Target, quinol monooxygenase YgiN: MFIVLVRYKCKQGLRENYLKAIKDNKIDEMSRSEEGCIRYEYSFGMEEDELILTEIWRDGEAIDYHKNSEHFARLGELKLQYVESTEFEKYSAEQI
Starting nanobody, numbered sequentially along the chain: QVQLVESGGGLVQAGGSLRLSCAASGSISELQAFGWYRQAPGKERELVAAIGSSGTYTYYADSVKGRFTISRDNAKNTVYLQMNSLKPEDTAVYYCAALNDDDPFRYWGQGTQVTVSS

The two are predicted to dock like this:
Amino acid sequence: MFIVLVRYKCKQGLRENYLKAIKDNKIDEMSRSEEGCIRYEYSFGMEEDELILTEIWRDGEAIDYHKNSEHFARLGELKLQYVESTEFEKYSAEQI
Amino acid sequence: QVQLVESGGGLVQAGGSLRLSCAASGSISELQAFGWYRQAPGKERELVAAIGSSGTYTYYADSVKGRFTISRDNAKNTVYLQMNSLKPEDTAVYYCAALNDDDPFRYWGQGTQVTVSS
Repeated sequence: MFIVLVRYKCKQGLRENYLKAIKDNKIDEMSRSEEGCIRYEYSFGMEEDELILTEIWRDGEAIDYHKNSEHFARLGELKLQYVESTEFEKYSAEQI
Repeated sequence: QVQLVESGGGLVQAGGSLRLSCAASGSISELQAFGWYRQAPGKERELVAAIGSSGTYTYYADSVKGRFTISRDNAKNTVYLQMNSLKPEDTAVYYCAALNDDDPFRYWGQGTQVTVSS
């Protein structure tokens, strides 16, 4: 399985607006409902305007399916509006 | 890597129209979104329009709503900005940008000048 950690630095003061737009567009709900999705969770970071997304996917095919979804395309448009920069960490992993 | 090439800028009278094009090439299959930004002299670069990779979802800044239209031709890997009812305040260098989910940064074109005379 794959773990993806996404750290968004949102534009100043827009973290909560970004999360609200994600929820209003049901991007989190639709991503979480994908058959290959094990986890898709948001949390606030310790730094100002920091939003963290934790993703766990069954395999590479699950990630490919996610990247081809309509809600993934919509998230990209929201990133241009709300996000200043993004950091990614990707791991191949096994649950112990 | 992604290359973006803007075209269609120029000089136009207030009230006129221009259509900007942004041709994308390279590793474009993983692009998530496109945007048009502008930067006037002495100002920060601002997002004026954006479109998601599906072509369905769009955003417009309040200053351009109803006058500008972003669109995408997936077969040509080209994003357009139709600019109508142009105002002197729209004078800027316009930049195409693309977002790749797998990379932590945005790709930028070199820009095209739009000048609106009063």

Every structure and every verdict on binding here is computed by structure prediction; nothing has been measured.

## Y59Q

Q: Would you expect Y59Q, in CDR2 of the starting binder, to help it engage the target?

A: No, it is predicted to hinder engagement, so the starting design remains the parent, meaning the best design so far. In the parent, binder Y59 lays its aromatic ring against target E77 and Q81, two helix residues. Q59 still packs against Q81 and adds a hydrogen bond to it, but its contact with E77 is gone. Nearby, binder Y37 and the backbone of G52 gain hydrogen bonds to the target, at the backbone of L80 and at E77, and Y57 now packs on E77. S54 loses its hydrogen bond to E70. The likely reason for the drop is that glutamine lacks the broad aromatic surface of tyrosine, and the new polar contacts don't make up for it.

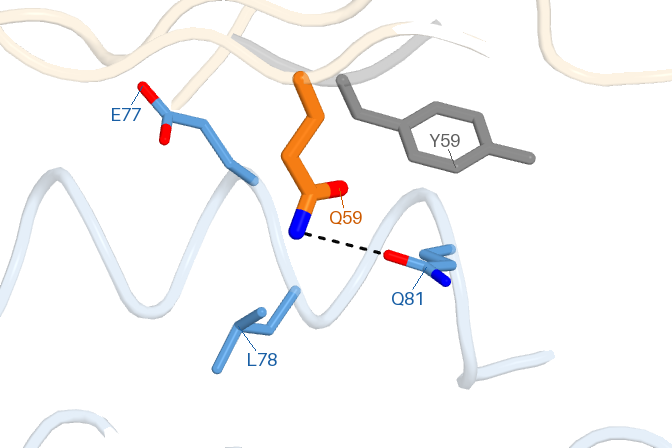
Close-up of Y59Q, with the old side chain in gray, the new one in orange and target residues E77, L78 and Q81 in blue. These views use one predicted model apiece and draw its polar contacts as dashes; only those that persist from model to model count as bonds in the text.

## Y59K

Q: Rank Y59K against the parent: which binds the target more strongly?

A: The parent is predicted to bind more strongly, and it stays in place. This is the same CDR2 position with a long, positively charged side chain. K59 makes a hydrogen bond to target Q81, but the packing on E77 and Q81 disappears. Although E77 is acidic, the model shows no salt bridge to it. As with glutamine, Y37 and the G52 backbone gain hydrogen bonds while S54 loses its bond to E70. The shared result suggests that an aromatic ring matters more here than the ability to hydrogen bond.

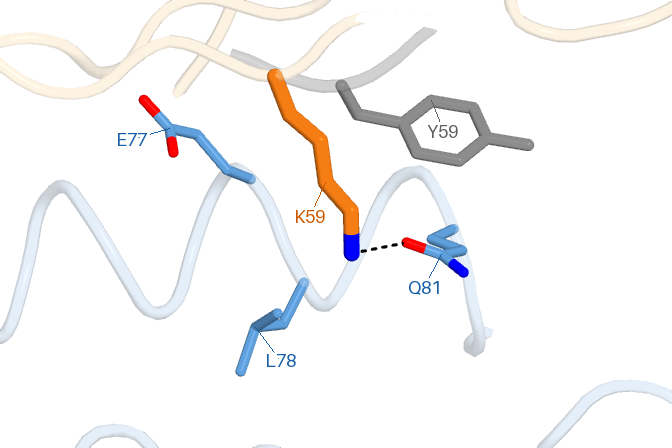
Close-up of Y59K, with target residues E77, L78 and Q81.

## G52Y

Q: Hey, G52Y: good idea or bad idea for binding?

A: Bad idea; predicted binding drops sharply, and the parent is kept. G52 is a CDR2 residue that sits close to target A73 and E77 while making little contact of its own. With Y52 in its place, the model no longer settles on a trustworthy arrangement of the two proteins, so there are no new contacts to read. The probable problem is size: glycine has no side chain, and a tyrosine needs room that this close-fitting spot may not have.

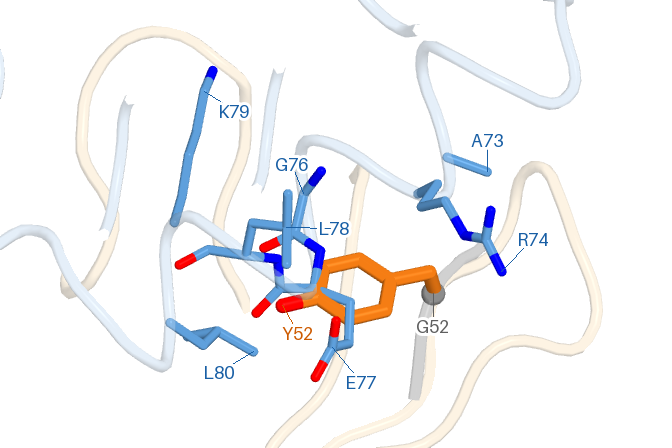
Close-up of G52Y, the variant laid onto the earlier design's pose, with target residues A73, R74, G76, E77, L78, K79 and L80.

## P104G

Q: Predict the outcome of P104G, in CDR3, on complex formation with the target.

A: Complex formation is predicted to be favoured, and P104G is carried forward into a new parent. The residue itself does little before or after: both P104 and G104 only brush target T86 and F88, on a strand. The visible change is two positions away, where the backbone of binder D102 gains a hydrogen bond to target K90. Proline stiffens a chain and glycine loosens it, so a more flexible CDR3 may be what allows that bond, though this is an inference.

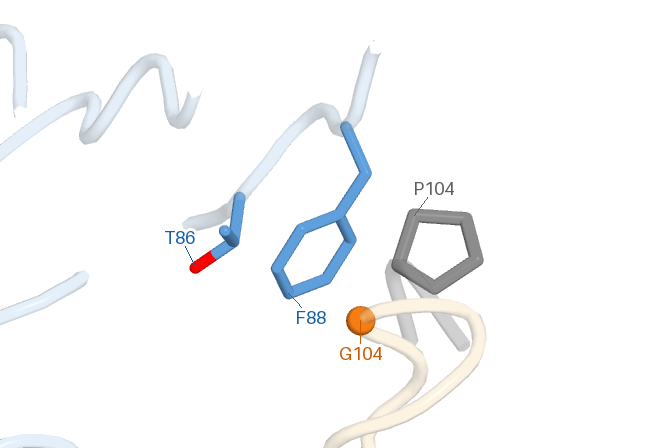
Close-up of P104G, with target residues T86 and F88.

## D102I

Q: Tell me if D102I, in CDR3, compromises binding.

A: Yes, binding is predicted to be compromised, and the parent carrying P104G stands. There, D102 holds target K90 twice, through a salt bridge from its acidic side chain and a hydrogen bond from its backbone. I102 keeps neither and makes only slight contact with target K67, F88 and K90. A plausible reason is that a bulky, greasy side chain is poor company for two positively charged lysines.

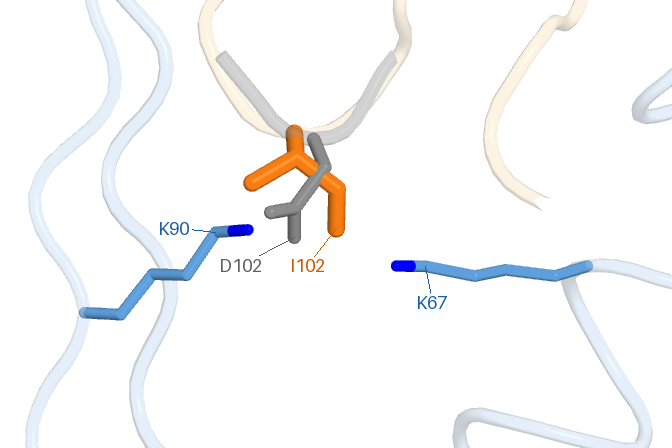
Close-up of D102I, with target residues K67 and K90.

## A50K

Q: Would you expect A50K, in CDR2, to help this binder engage the target?

A: No, it is predicted to hinder engagement badly, and the parent doesn't change. A50 is a small residue packed against target L80. Once lysine replaces it, the model can't place the binder on the target with any assurance, so the fate of individual contacts is unknown. Lysine is both much larger than alanine and charged, and either property could be unwelcome against a greasy leucine. This edit alone can't separate the two.

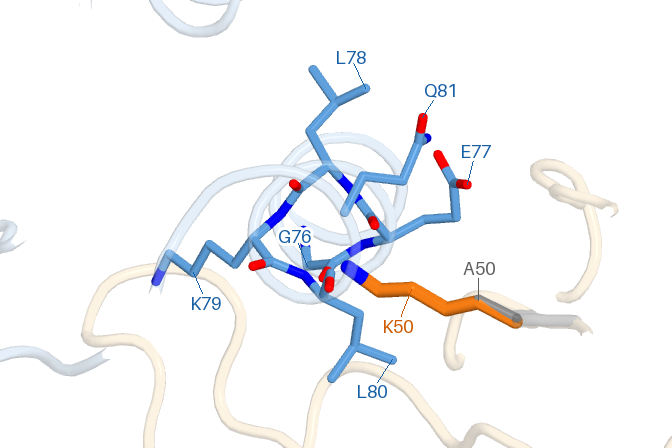
Close-up of A50K, the variant laid onto the earlier design's pose, with target residues G76, E77, L78, K79, L80 and Q81.

## Q32L

Q: Rank Q32L, in CDR1, against the parent: which binds the target more strongly?

A: The parent is predicted to bind more strongly, so Q32 stays. Its side chain hydrogen bonds to the backbone of target F72 and to K79, while also packing on F72, G76 and K79. L32 keeps all of that packing but can't form the hydrogen bonds. Other contacts shift too: binder E30 and D101 lose salt bridges with K67, and S54 loses its hydrogen bond to E70, while Y37 and Y57 gain hydrogen bonds. The loss of polar contacts at position 32 is the simplest explanation, since leucine matches glutamine in packing, but the wider shifts may contribute.

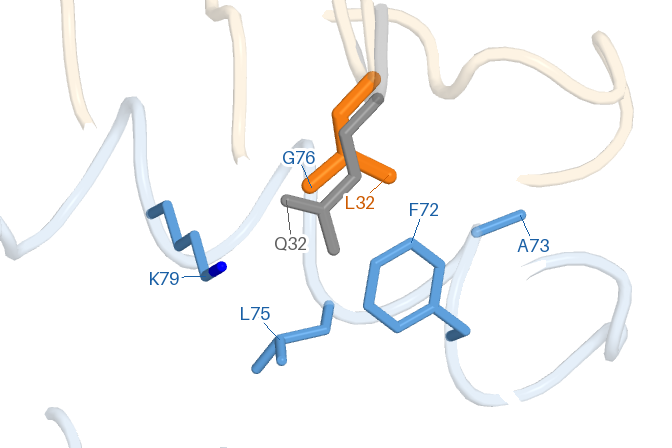
Close-up of Q32L, with target residues F72, A73, L75, G76 and K79.

## S54F

Q: Hey, S54F: good idea or bad idea for binding?

A: Neither, really; predicted binding holds steady, and the parent is retained. In CDR2, S54 makes a hydrogen bond to target E70. F54 gives that up and instead spreads over N68, S69, E70 and A73. The new packing probably just about offsets the lost hydrogen bond, leaving no clear net change.

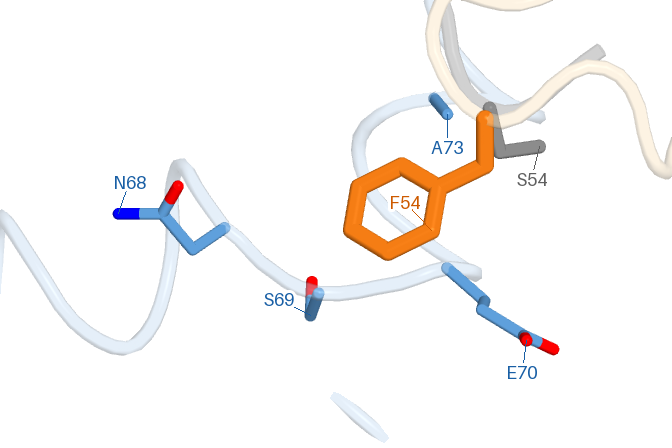
Close-up of S54F, with target residues N68, S69, E70 and A73.

## S54G

Q: Predict the outcome of S54G on complex formation with the target.

A: It is predicted to leave complex formation unaffected, and the parent still has S54. Glycine removes the side chain altogether, and with it the hydrogen bond to target E70; G54 merely grazes A73. Binder D101 also loses its salt bridge with K67 in this model. Since neither loss is felt in the prediction, the S54 hydrogen bond seems to contribute little.

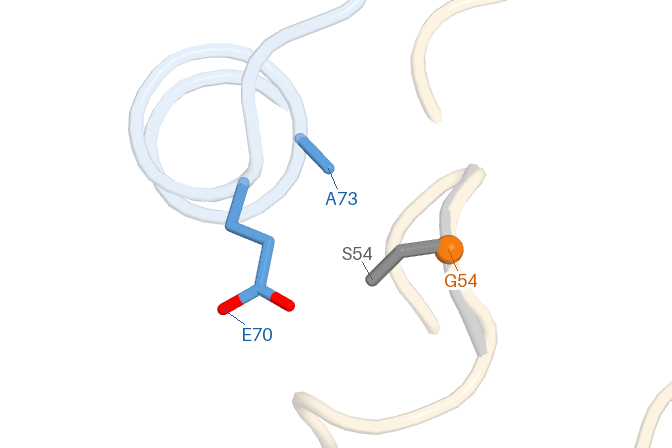
Close-up of S54G, with target residues E70 and A73.

## T58S

Q: Tell me if T58S, in CDR2, compromises binding.

A: No, binding is predicted to remain intact, and the parent is unchanged. T58 lies at the margin of the contact, only just reaching target R74 and E77. S58 is smaller by one methyl group and comes near E77 alone. A minor trim to a side chain that was doing little would be expected to have little effect.

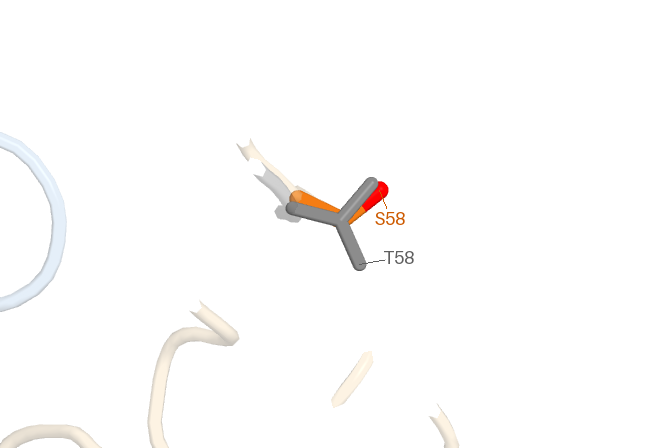
Close-up of T58S, where no target residue is close enough to be drawn.

## D101S

Q: Would you expect D101S, in CDR3, to help this binder engage the target?

A: Yes, it is predicted to help, and D101S joins P104G in the new parent. On paper this looks like a loss: D101 forms salt bridges with target K67 and K79 and packs on F72, whereas S101 keeps only the packing on F72. The contacts don't explain the gain. What can be said is that those two salt bridges aren't needed in the model, and that a small polar residue suits this position better than an acidic one.

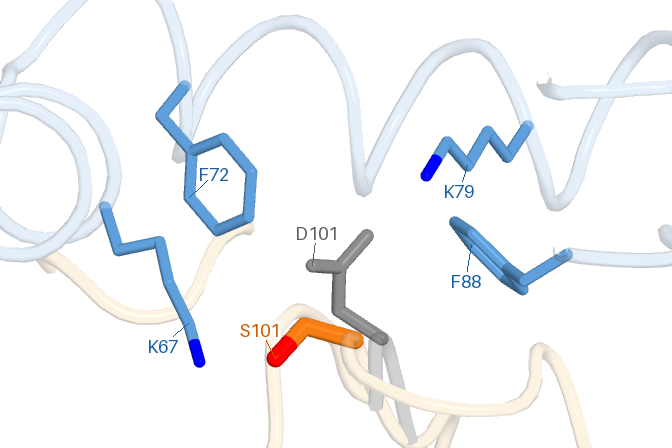
Close-up of D101S, with target residues K67, F72, K79 and F88.

## G35L

Q: Rank G35L, in CDR1, against the parent: which binds the target more strongly?

A: The parent is predicted to bind far more strongly, and it keeps G35. This glycine comes near target L80 without much contact. Leucine would seem a natural partner for another leucine, yet the model finds no dependable placement for the variant. The likely obstacle is bulk, as a sizeable side chain now has to fit where there was none.

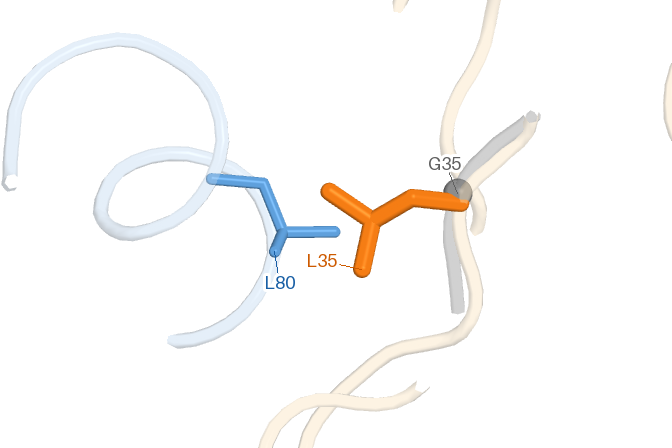
Close-up of G35L, the variant laid onto the earlier design's pose, with target residue L80.

## Y57T

Q: Hey, Y57T: good idea or bad idea for binding?

A: Neither; predicted binding holds level, and the parent stays as it was. In CDR2, Y57 packs on target E70 and R74. T57 still packs on R74, and it trades the contact with E70 for a hydrogen bond to E77. Around it, Y37, T56 and the T58 backbone gain hydrogen bonds to the target, at the backbone of L80, at E70 and at E77, while A50 no longer packs on L80. The new polar contacts plausibly balance the lost aromatic surface.

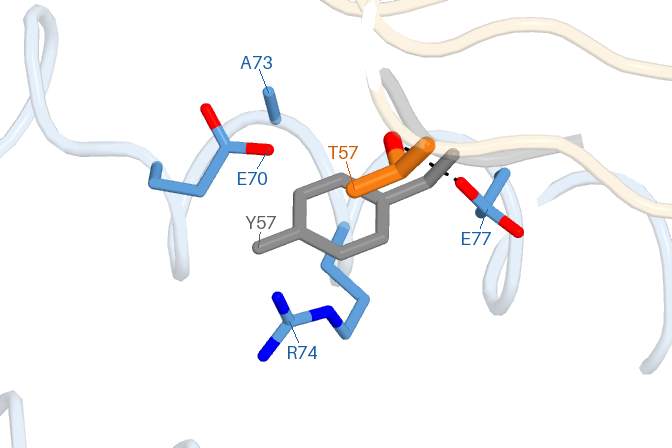
Close-up of Y57T, with target residues E70, A73, R74 and E77.

## Y57S

Q: Predict the outcome of Y57S on complex formation with the target.

A: It is predicted to leave complex formation unaffected, so Y57 remains in the parent. Serine is smaller still, and S57 loses the packing on both E70 and R74 while making a hydrogen bond to E77. Once more T56 bonds to E70, the T58 backbone bonds to E77, and A50 parts from L80. Two small hydroxyl residues giving the same result suggests that this position, unlike 59, doesn't depend on its aromatic ring.

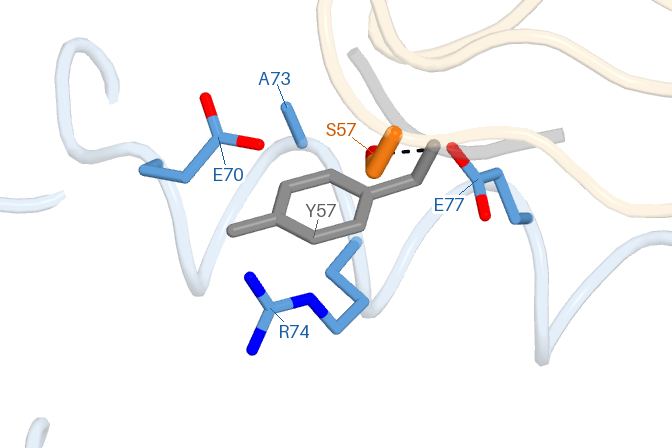
Close-up of Y57S, with target residues E70, A73, R74 and E77.

## S54I

Q: Tell me if S54I compromises binding.

A: It doesn't; it is predicted to strengthen it, and S54I is added to the parent alongside P104G and D101S. The hydrogen bond from S54 to target E70 gives way to packing by I54 on S69 and E70. Close by, A33 shifts its packing from L80 to E77, and A50 loses its contact with L80. Greasy packing at the edge of the helix may be worth more than the hydrogen bond. That doesn't explain why phenylalanine, which touched more residues, brought no gain, although it was tried before D101S was in place.

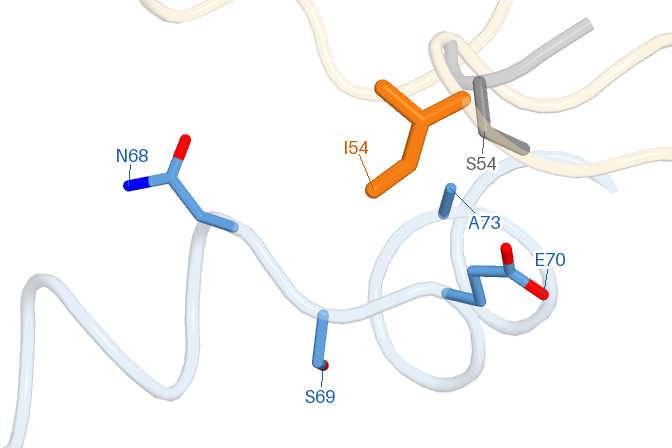
Close-up of S54I, with target residues N68, S69, E70 and A73.

## D102S

Q: Would you expect D102S to help this binder engage the target?

A: No, engagement is predicted to be essentially unaffected, and the parent keeps D102. Here D102 forms salt bridges with target K67 and K90, plus a backbone hydrogen bond to K90. S102 loses all of these and only skims K67 and F88, while Y59 gains packing on E77. Serine is small and polar, which may be why it is tolerated near the lysines where isoleucine was not.

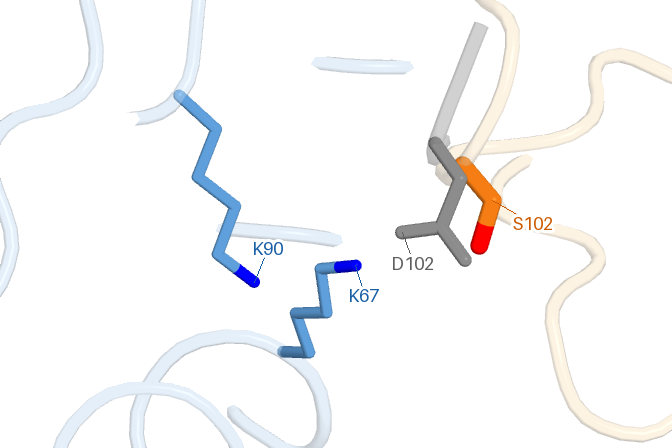
Close-up of D102S, with target residues K67 and K90.

## R106V

Q: Rank R106V, in CDR3, against the parent: which binds the target more strongly?

A: Neither; they are predicted to be equivalent, and R106 stays. Its side chain hydrogen bonds to the backbone of target K79 and V83 and packs on L80. V106 gives up the hydrogen bonds but keeps the packing on L80. That retained greasy contact may be enough to hold binding level.

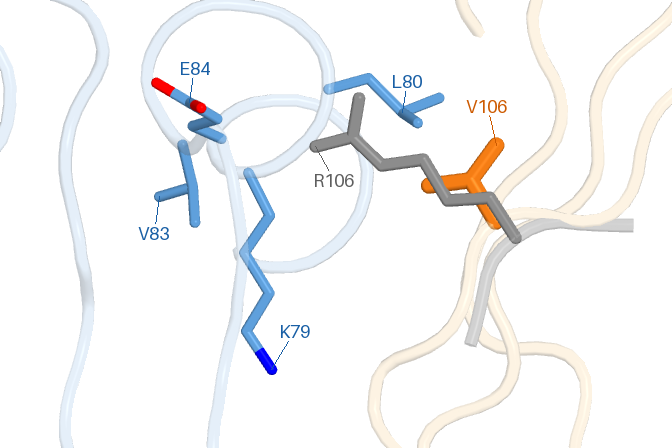
Close-up of R106V, with target residues K79, L80, V83 and E84.

## The best design and its lessons

Q: Which design comes out best?

A: The one carrying P104G, D101S and S54I, which is predicted to bind far better than the starting nanobody.

Final design: QVQLVESGGGLVQAGGSLRLSCAASGSISELQAFGWYRQAPGKERELVAAIGSIGTYTYYADSVKGRFTISRDNAKNTVYLQMNSLKPEDTAVYYCAALNSDDGFRYWGQGTQVTVSS

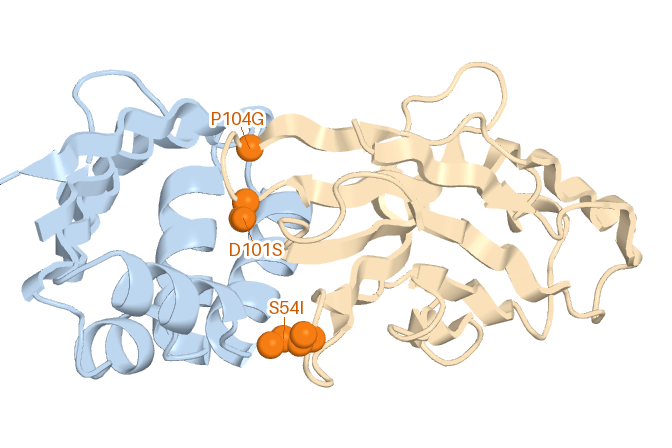
The whole final complex, with the target in pale blue, the binder in pale orange and the side chains that differ from the start as orange spheres.

Q: What does this target want from a binder?

A: The predictions favor a binder that lies closely along the helical stretch from K67 to Q81 and reaches the strand at K90. Position 59 wants an aromatic side chain, as neither glutamine nor lysine replaces tyrosine. Position 32 favors glutamine, which can pack and hydrogen bond at once, over leucine, which only packs. Position 54 does best with isoleucine, while serine, glycine and phenylalanine look much alike.

In CDR3, the predictions favor glycine at 104 and serine at 101. Position 102, facing K67 and K90, accepts aspartate or serine but not isoleucine, so staying polar matters more than keeping the charge. Positions 57, 58 and 106 tolerate the changes tried, which makes them reasonable places to vary for other reasons. L47, packed on L80 and Q81, and L99, packed on G76 and K79, also line the interface, but they were never varied, so their importance is untested.

What to avoid is bulk at positions 35, 50 and 52, where leucine, lysine and tyrosine each cost the model its confident complex; at 50, lysine's charge may share the blame. The broader lesson is that counting contacts can mislead. D101S loses two salt bridges and is still predicted to improve binding, while Y59Q gains hydrogen bonds and is predicted to weaken it.